# Shaping a minibinder for a Cupriavidus surface antigen domain

The target is a surface antigen domain-containing protein from Cupriavidus, possibly just one domain of it: MRQIRSRHARVALLVLVMATAPAHAYFDYFLNGTVIGTLRKDEVPQYIHLYKDALANVPDGGTVPVQFPAVDRRPAITGTLTLERSRMEQGHKCRRVRSDLAQAGRKERWAGWFCQTPDGDWKRQTAKR

The starting design is an 81-residue minibinder: SEEEKEEVLIEAAEIAQEIIRKAEEEDENAKEQELEVEDISVDELVEAAKKLKAGEKITYKEARSLLALINKYFFFLKFNQ

Co-folded model of the target and the binder:
């Protein structure tokens, strides 16, 4: 008969791993304090897809809703993505998108530029100014 | 290195989160302030994170802004994959 080993040592090890986790695991952690930081692991690709669909399909001046229902202790996330304007940059279409997110009385606004790649995907253009 | 930048940002996010948590415990209406986040360069973000890690005091609103920028940094890393 094998004895069941305690799991308490493994909990301590997981804490140490969290302290050194790589960047792609960042959204595996629930981070209160901002709206986007509370996206669940399975919601992140959904929000990325919503962004990229909007970039590809929504005309300038258009908006799309953002909705992630309340789940466990994470309050619902609501808001909009607004496609503000487009420009051509060295043969690439670039678009400015504004996000307006709300959660449990917390409101966040952010805007950024995204440029289309040759395969039709979209990449964030990092702030330069 | 890139891994060092990411480690600094993660640690700063944890510090900023605790500042926010404490302030919102003391004033339940603090979070109702609308946050408009101005984008900054990655280098400016990392520098702000290093100062926070080194013990610089920041306000509630500054902590919310910094955390939002760090969260956007990591979100858009996944976006770009």
């Amino acid at each position: 008969m094998r004895q069941i080993r305690s799991r308490h040592a493994r909990v301590a090890l997981l804490v140490l791993v969290m302290a050194t986790a790589p960047a792609h695991a960042y959204f595996d952690y629930f981070l209160n304090g901002t709206v986007i930081g509370t996206l669940r692991k399975d919601e992140v690709p959904q929000y990325i897809h919503l962004y990229k669909d909007a970039l590809a399909n929504v005309p300038d001046g258009g908006t799309v809703p953002v909705q992630f229902p309340a789940v466990d202790r994470r309050p619902a996330i609501t808001g909009t993505l607004t496609l503000e304007r487009s420009r051509m940059e060295q043969g690439h279409k670039c678009r400015r998108v504004r996000s307006d997110l709300a959660q449990a009385g917390r409101k966040e606004r952010w805007a950024g530029w995204f440029c289309q790649t040759p395969d039709g995907d979209w990449k964030r253009q990092t702030a330069k100014r | 290195s890139e891994e060092e930048k990411e480690e600094v940002l993660i640690e700063a996010a944890e510090i900023a989160q605790e500042i926010i948590r404490k302030a919102e415990e003391e004033d339940e209406n603090a979070k109702e302030q609308e946050l408009e986040v101005e984008d900054i360069s990655v280098d400016e973000l990392v520098e702000a994170a290093k100062k926070l890690k080194a013990g610089e005091k920041i306000t509630y609103k500054e902590a919310r802004s910094l955390l939002a920028l760090i969260n956007k940094y990591f979100f858009f890393l996944k976006f770009n994959q």

The binder's third helix lies against a largely hydrophobic surface that includes target Tyr26, Ile36, Val44, Tyr47, Ile48, Tyr51, Trp110 and Phe114. Next door, the binder's first strand pairs with a target strand at Lys107 and Arg109, while its first helix reaches target Tyr26, Gly33 and Arg106.

Every structure and outcome here is computed, and none is measured. Each round mutates the running best, initially the starting design.

## Round 1: Glu6Val/Leu67Ser

With Glu6Val/Leu67Ser applied, predicted binding stays about flat. In the first helix, Val6 gives up contact with target Ala23. In the third, small, polar Ser67 largely loses leucine's packing on target Gly33 and Thr34. New first-helix contacts with target Phe27 and Leu31 may compensate. The starting design stays.

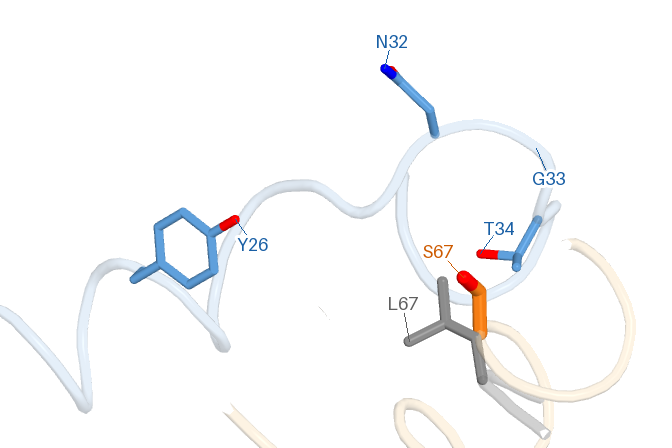
Leu67Ser near target Gly33 and Thr34, with the old side chain gray, the new one orange and target residues blue. Dashes in these pictures mark polar contacts in a single prediction; a bond that most other predictions lack is treated as absent in the text.

## Round 2: Ile20His/Glu34Asp

Ile20His/Glu34Asp is predicted to be detrimental to binding. First-helix His20 still rests on target Gly33, and loop residue Asp34 on target Lys107. The cost may lie nearby, where binder Glu24 loses its salt bridge to target Arg106 and binder Lys31 its hydrogen bond to target Ala104. Neither mutation is kept.

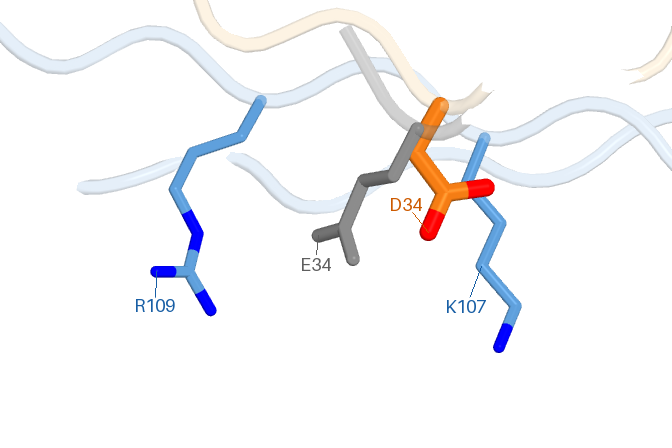
Glu34Asp beside target Lys107 and Arg109.

## Round 3: Asp39Gly/Lys78Ala

The Asp39Gly/Lys78Ala variant's modelled affinity decreases. Binder Asp39, just past the strand, packed on target Trp110 and formed a salt bridge with target Arg124; glycine does neither. Third-helix Ala78 also loses lysine's contact with target Phe27. Either truncation could be responsible, and both are dropped.

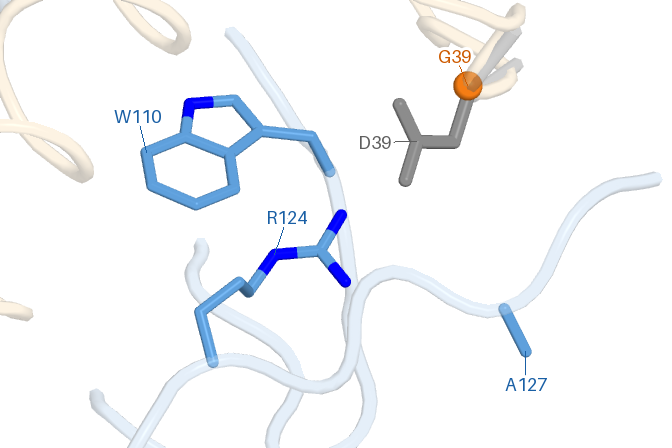
Asp39Gly with target Trp110, Arg124 and Ala127.

## Round 4: Glu32Lys/Leu35His

Benchmarked against the running best, Glu32Lys/Leu35His ranks lower for predicted binding. Binder loop position 32 only grazes the target either way. Strand residue His35 keeps the backbone hydrogen bonds to target Lys107 and Arg109 but stops touching Glu108. These modest changes leave the cause unclear, and the pair is discarded.

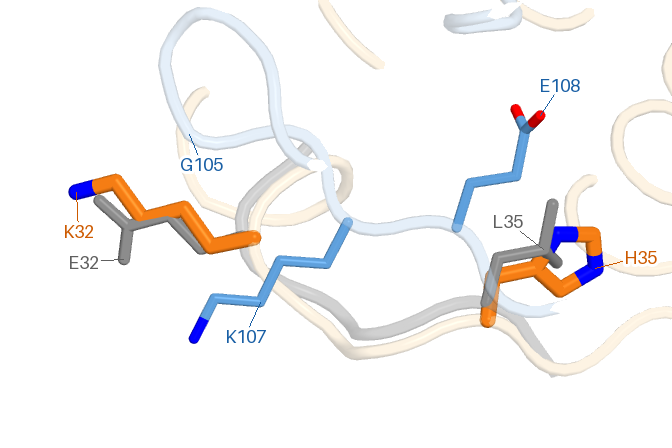
Leu35His and Glu32Lys near target Gly105, Lys107 and Glu108.

## Round 5: Leu35Lys/Asn71Glu

Leu35Lys/Asn71Glu is predicted to perform worse than the running best. The binder shifts, and Lys35 loses the strand pairing, perhaps because its charge suits neighboring target Lys107 and Arg109 poorly. Third-helix Glu71 still hydrogen-bonds to target Thr34 but loses asparagine's bond to target Tyr26. The starting design stays.

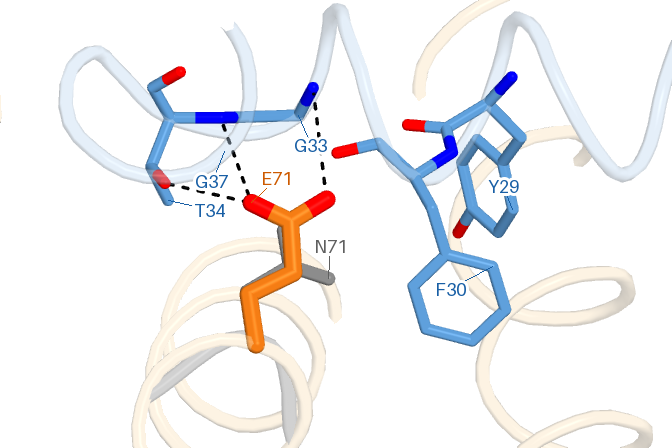
Asn71Glu near target Phe30, Gly33 and Thr34, with the old binder laid onto the new pose.

## Round 6: Ala68Gly/Phe76Tyr

Applying Ala68Gly/Phe76Tyr lowers predicted binding. Binder Phe76 nestled among target Tyr51, Trp110, Phe114 and Arg124; tyrosine loses Tyr51 and Trp110, suggesting its hydroxyl fits badly. Gly68 hardly touches the target, like the alanine before it, but may loosen the third helix. Neither is kept.

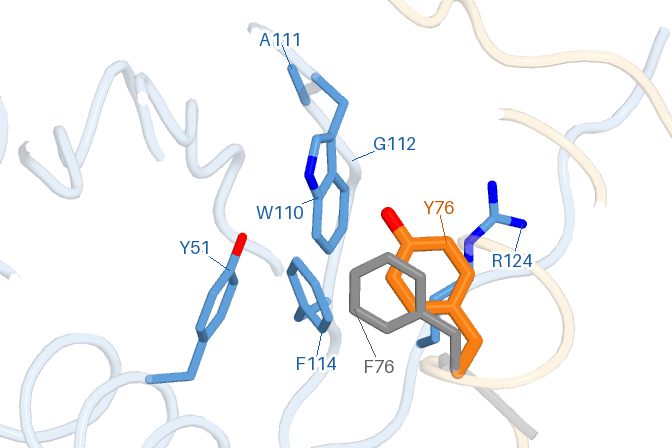
Phe76Tyr among target Tyr51, Trp110, Phe114 and Arg124.

## Round 7: Leu35Val/Lys72Met

For binding, Leu35Val/Lys72Met is predicted to be beneficial. Val35 preserves the strand pairing, which extends as binder Val37 bonds to the backbone of target Ala111. Binder Glu36 and Glu38 gain salt bridges to target Arg109 and Arg96, respectively.

Beta-branched valine favors strands, while third-helix Met72 covers target Ile36 and Trp110 without lysine's charge. Either could explain the gain, and both enter the new running best.

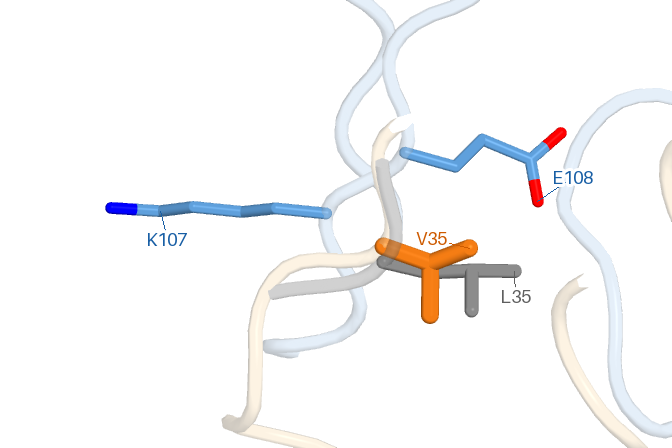
Leu35Val beside target Lys107 and Glu108.

## Round 8: Ile10Leu/Met72Leu

The Ile10Leu/Met72Leu variant's computed affinity is roughly maintained. First-helix Leu10 only brushes target Tyr26, where isoleucine packed, while Leu72 still covers target Ile36 and Trp110. The new links to target Ala111 and Arg96 disappear, though binder Asp39 gains a hydrogen bond to target Trp110. The running best is unchanged.

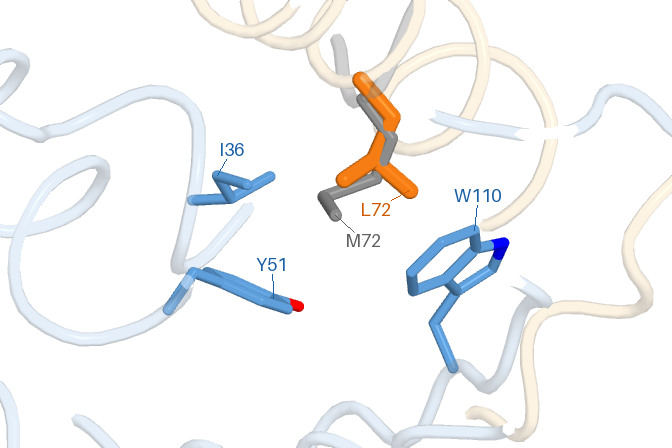
Met72Leu with target Ile36, Tyr51 and Trp110.

## Round 9: Lys31Asp/Phe75Met

Compared with the running best, Lys31Asp/Phe75Met ranks lower for predicted binding. Loop residue Asp31 loses the hydrogen bond to target Ala104's backbone. Third-helix Met75 retains much of phenylalanine's hydrophobic pocket but misses target Phe27 and Tyr51, so a broad ring may fill it better. Both are dropped.

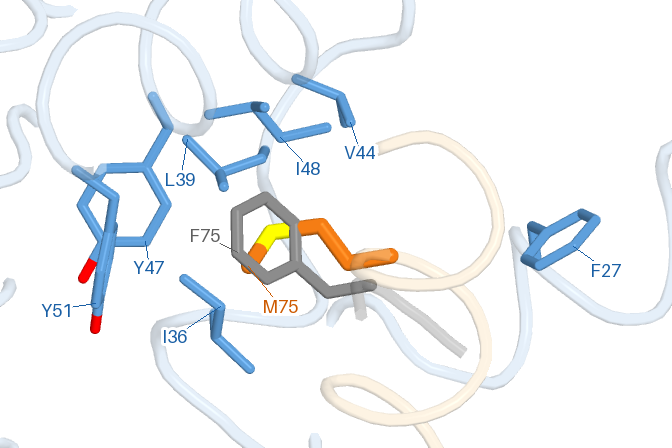
Phe75Met among target Phe27, Ile36, Val44, Tyr47, Ile48 and Tyr51.

## Round 10: Glu6Ile/Arg64Asp

Glu6Ile/Arg64Asp is predicted to perform far worse than the running best. Third-helix Asp64 turns a like-charge pairing with target Arg106 into a salt bridge, which looks attractive. However, arginine's hydrogen bond to target Lys107's backbone goes, as do the links from binder Glu24 to target Arg106 and binder Lys31 to target Ala104.

Ile6 loses target Ala23, as valine did in a variant with no predicted penalty. That points toward position 64 without proving it. Neither is kept.

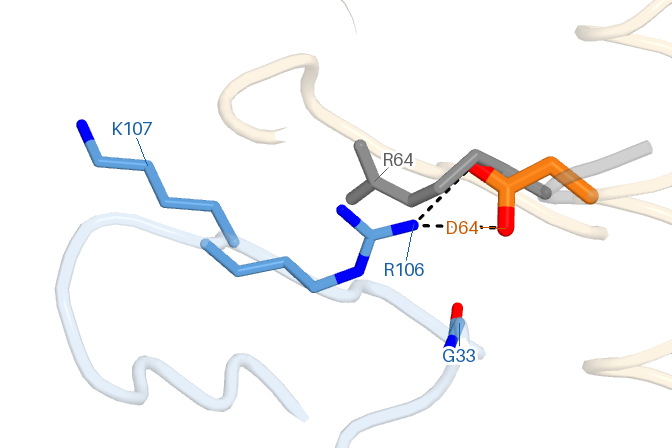
Arg64Asp near target Gly33, Arg106 and Lys107.

## Round 11: Glu34Lys/Phe79Met

With Glu34Lys/Phe79Met applied, predicted binding goes up. Lys34 still packs on target Lys107 and removes an acid from beside target Asp100, though it brings a like charge near target Arg109. Near the third helix's end, Met79 keeps target Ile48, Tyr51, Lys52 and Phe114 while releasing Trp122 and Lys123.

Charge relief or a more pliable side chain might help, but the contacts offer no clear explanation. Both mutations join the running best.

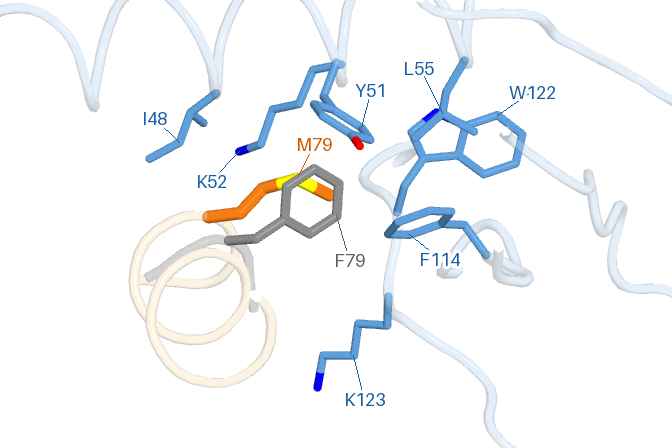
Phe79Met among target Ile48, Tyr51, Lys52, Phe114 and Trp122.

## Round 12: Lys34Trp/Asn80Gln

Lys34Trp/Asn80Gln is expected to be detrimental to binding. Trp34 packs on target Lys107 and Arg109. Gln80, near the binder's end, keeps the hydrogen bond to target Trp122's backbone and adds contact with Lys123. These apparent gains do not explain the decline, and both are discarded.

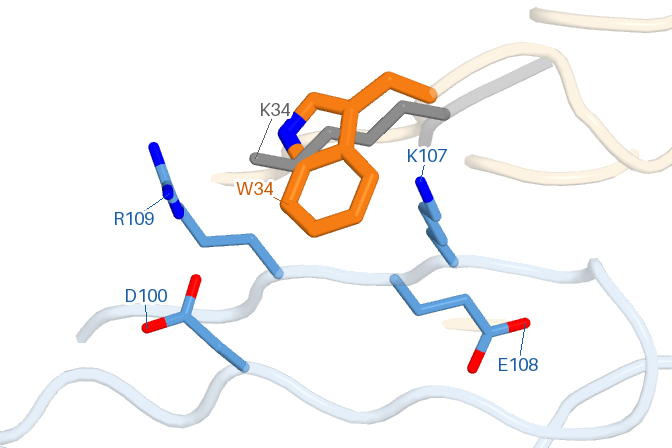
Lys34Trp near target Asp100, Lys107 and Arg109.

## Round 13: Ile20Val/Phe75Lys

The Ile20Val/Phe75Lys variant's modelled affinity decreases. Shorter Val20 scarcely reaches target Gly33. Lys75 abandons target Ile36, Tyr47, Ile48 and Tyr51, hydrogen-bonding to target Gly37's backbone as the binder shifts. A charged side chain probably cannot replace the ring in this oily pocket. The running best stands.

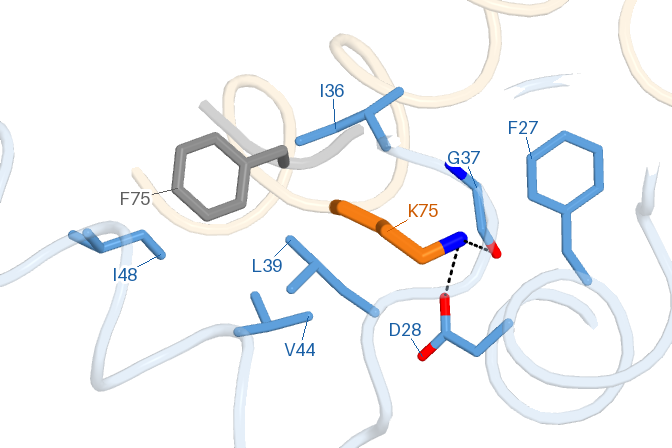
Phe75Lys near target Ile36, Gly37, Val44 and Ile48.

## Round 14: Glu36Phe/Phe75His

Against the running best, Glu36Phe/Phe75His ranks lower for predicted binding. Strand residue Phe36 packs on target Arg109, as glutamate did. His75 hydrogen-bonds to target Ile36's backbone but loses Tyr47, Ile48 and Tyr51, suggesting that a smaller, polar ring is not enough. Neither is kept.

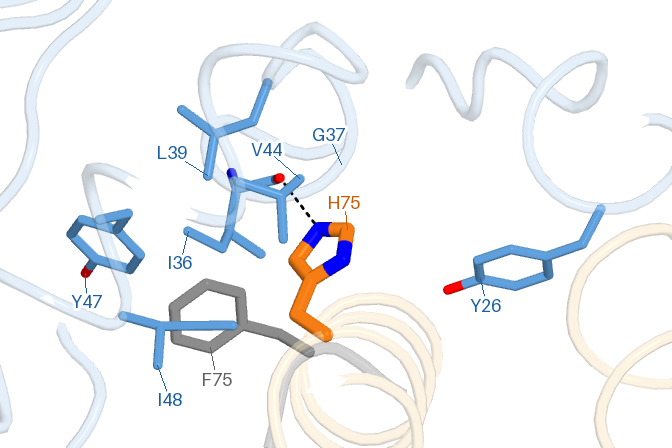
Phe75His among target Ile36, Val44, Tyr47 and Ile48.

## Round 15: Glu36Asp/Glu44Asp

Glu36Asp/Glu44Asp is predicted to perform about on par with the running best. Asp36 still touches target Arg109. Second-helix Asp44 loses the salt bridge to target Lys128, which therefore seems dispensable. The running best stays.

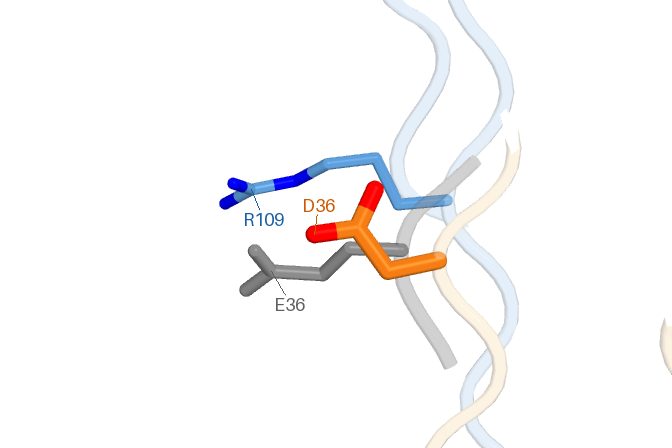
Glu36Asp beside target Arg109.

## Round 16: Leu9Arg/Glu32Asp

Applying Leu9Arg/Glu32Asp lowers predicted binding. First-helix position 9 has no lasting target contact before or after, and binder position 32 still only skims target Gly105. Binder Lys31 stops packing on target Arg106, but the contacts otherwise explain little. Both are dropped.

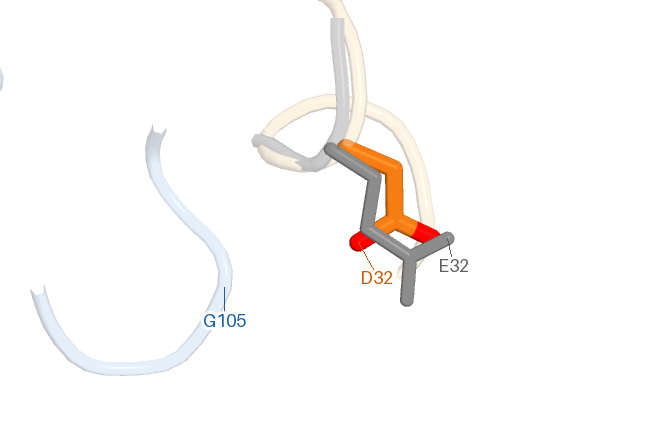
Glu32Asp near target Gly105.

## Round 17: Ile10Leu/Met72Leu

Ile10Leu/Met72Leu, now tried alongside binder Lys34 and Met79, is predicted to be detrimental. Leu10 keeps target Tyr26 but loses Ala25, and Leu72 keeps target Ile36 and Trp110. The strand's links to target Ala111 and Arg96 vanish again, this time without round 8's added hydrogen bond. A pair that looks neutral in one background may be costly in another, and it is not kept.

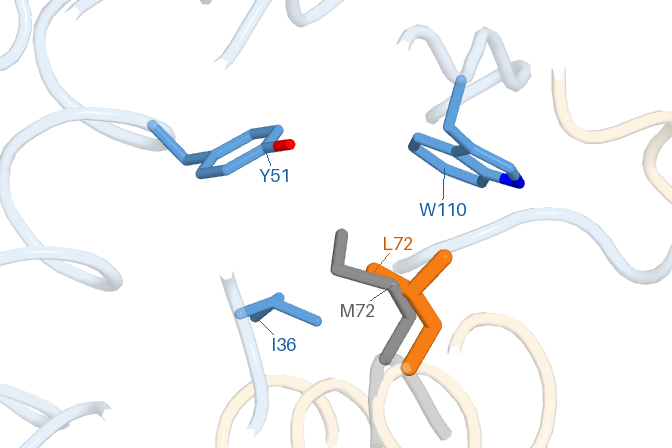
Met72Leu beside target Ile36, Tyr51 and Trp110.

## The final design and what the target wants

The overall best comes from round 11 and carries Glu34Lys/Leu35Val/Lys72Met/Phe79Met: SEEEKEEVLIEAAEIAQEIIRKAEEEDENAKEQKVEVEDISVDELVEAAKKLKAGEKITYKEARSLLALINMYFFFLKMNQ

Its predicted binding is far better than the starting design's, and its interface is modelled with confidence.

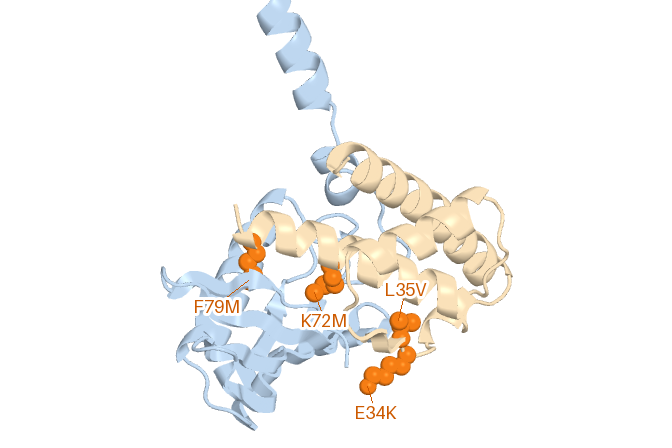
The final complex, with the target pale blue, the binder pale orange and side chains that differ from the start as orange spheres.

Because mutations came in pairs, individual preferences remain inferences. On the binder's third helix, the predictions favor phenylalanine at 75 for the pocket around target Tyr47, Ile48 and Tyr51, and at 76 against target Trp110 and Phe114. Flexible, nonpolar methionines at 72 and 79 flank them. Along the binder's strand, they favor valines at 35 and 37, with backbone pairing that reaches target Ala111, plus Glu38 and Asp39 facing target Arg96 and Arg124. Around target Ala104 to Lys107, they favor keeping binder Glu24, Lys31, Lys34 and Arg64.

The predictions disfavor polar or charged replacements at binder positions 35, 75 and 76, removing the side chain at 39, and reversing the charge at 64. A new salt bridge or hydrogen bond appears to be a poor trade when the surrounding packing and backbone bonds are lost.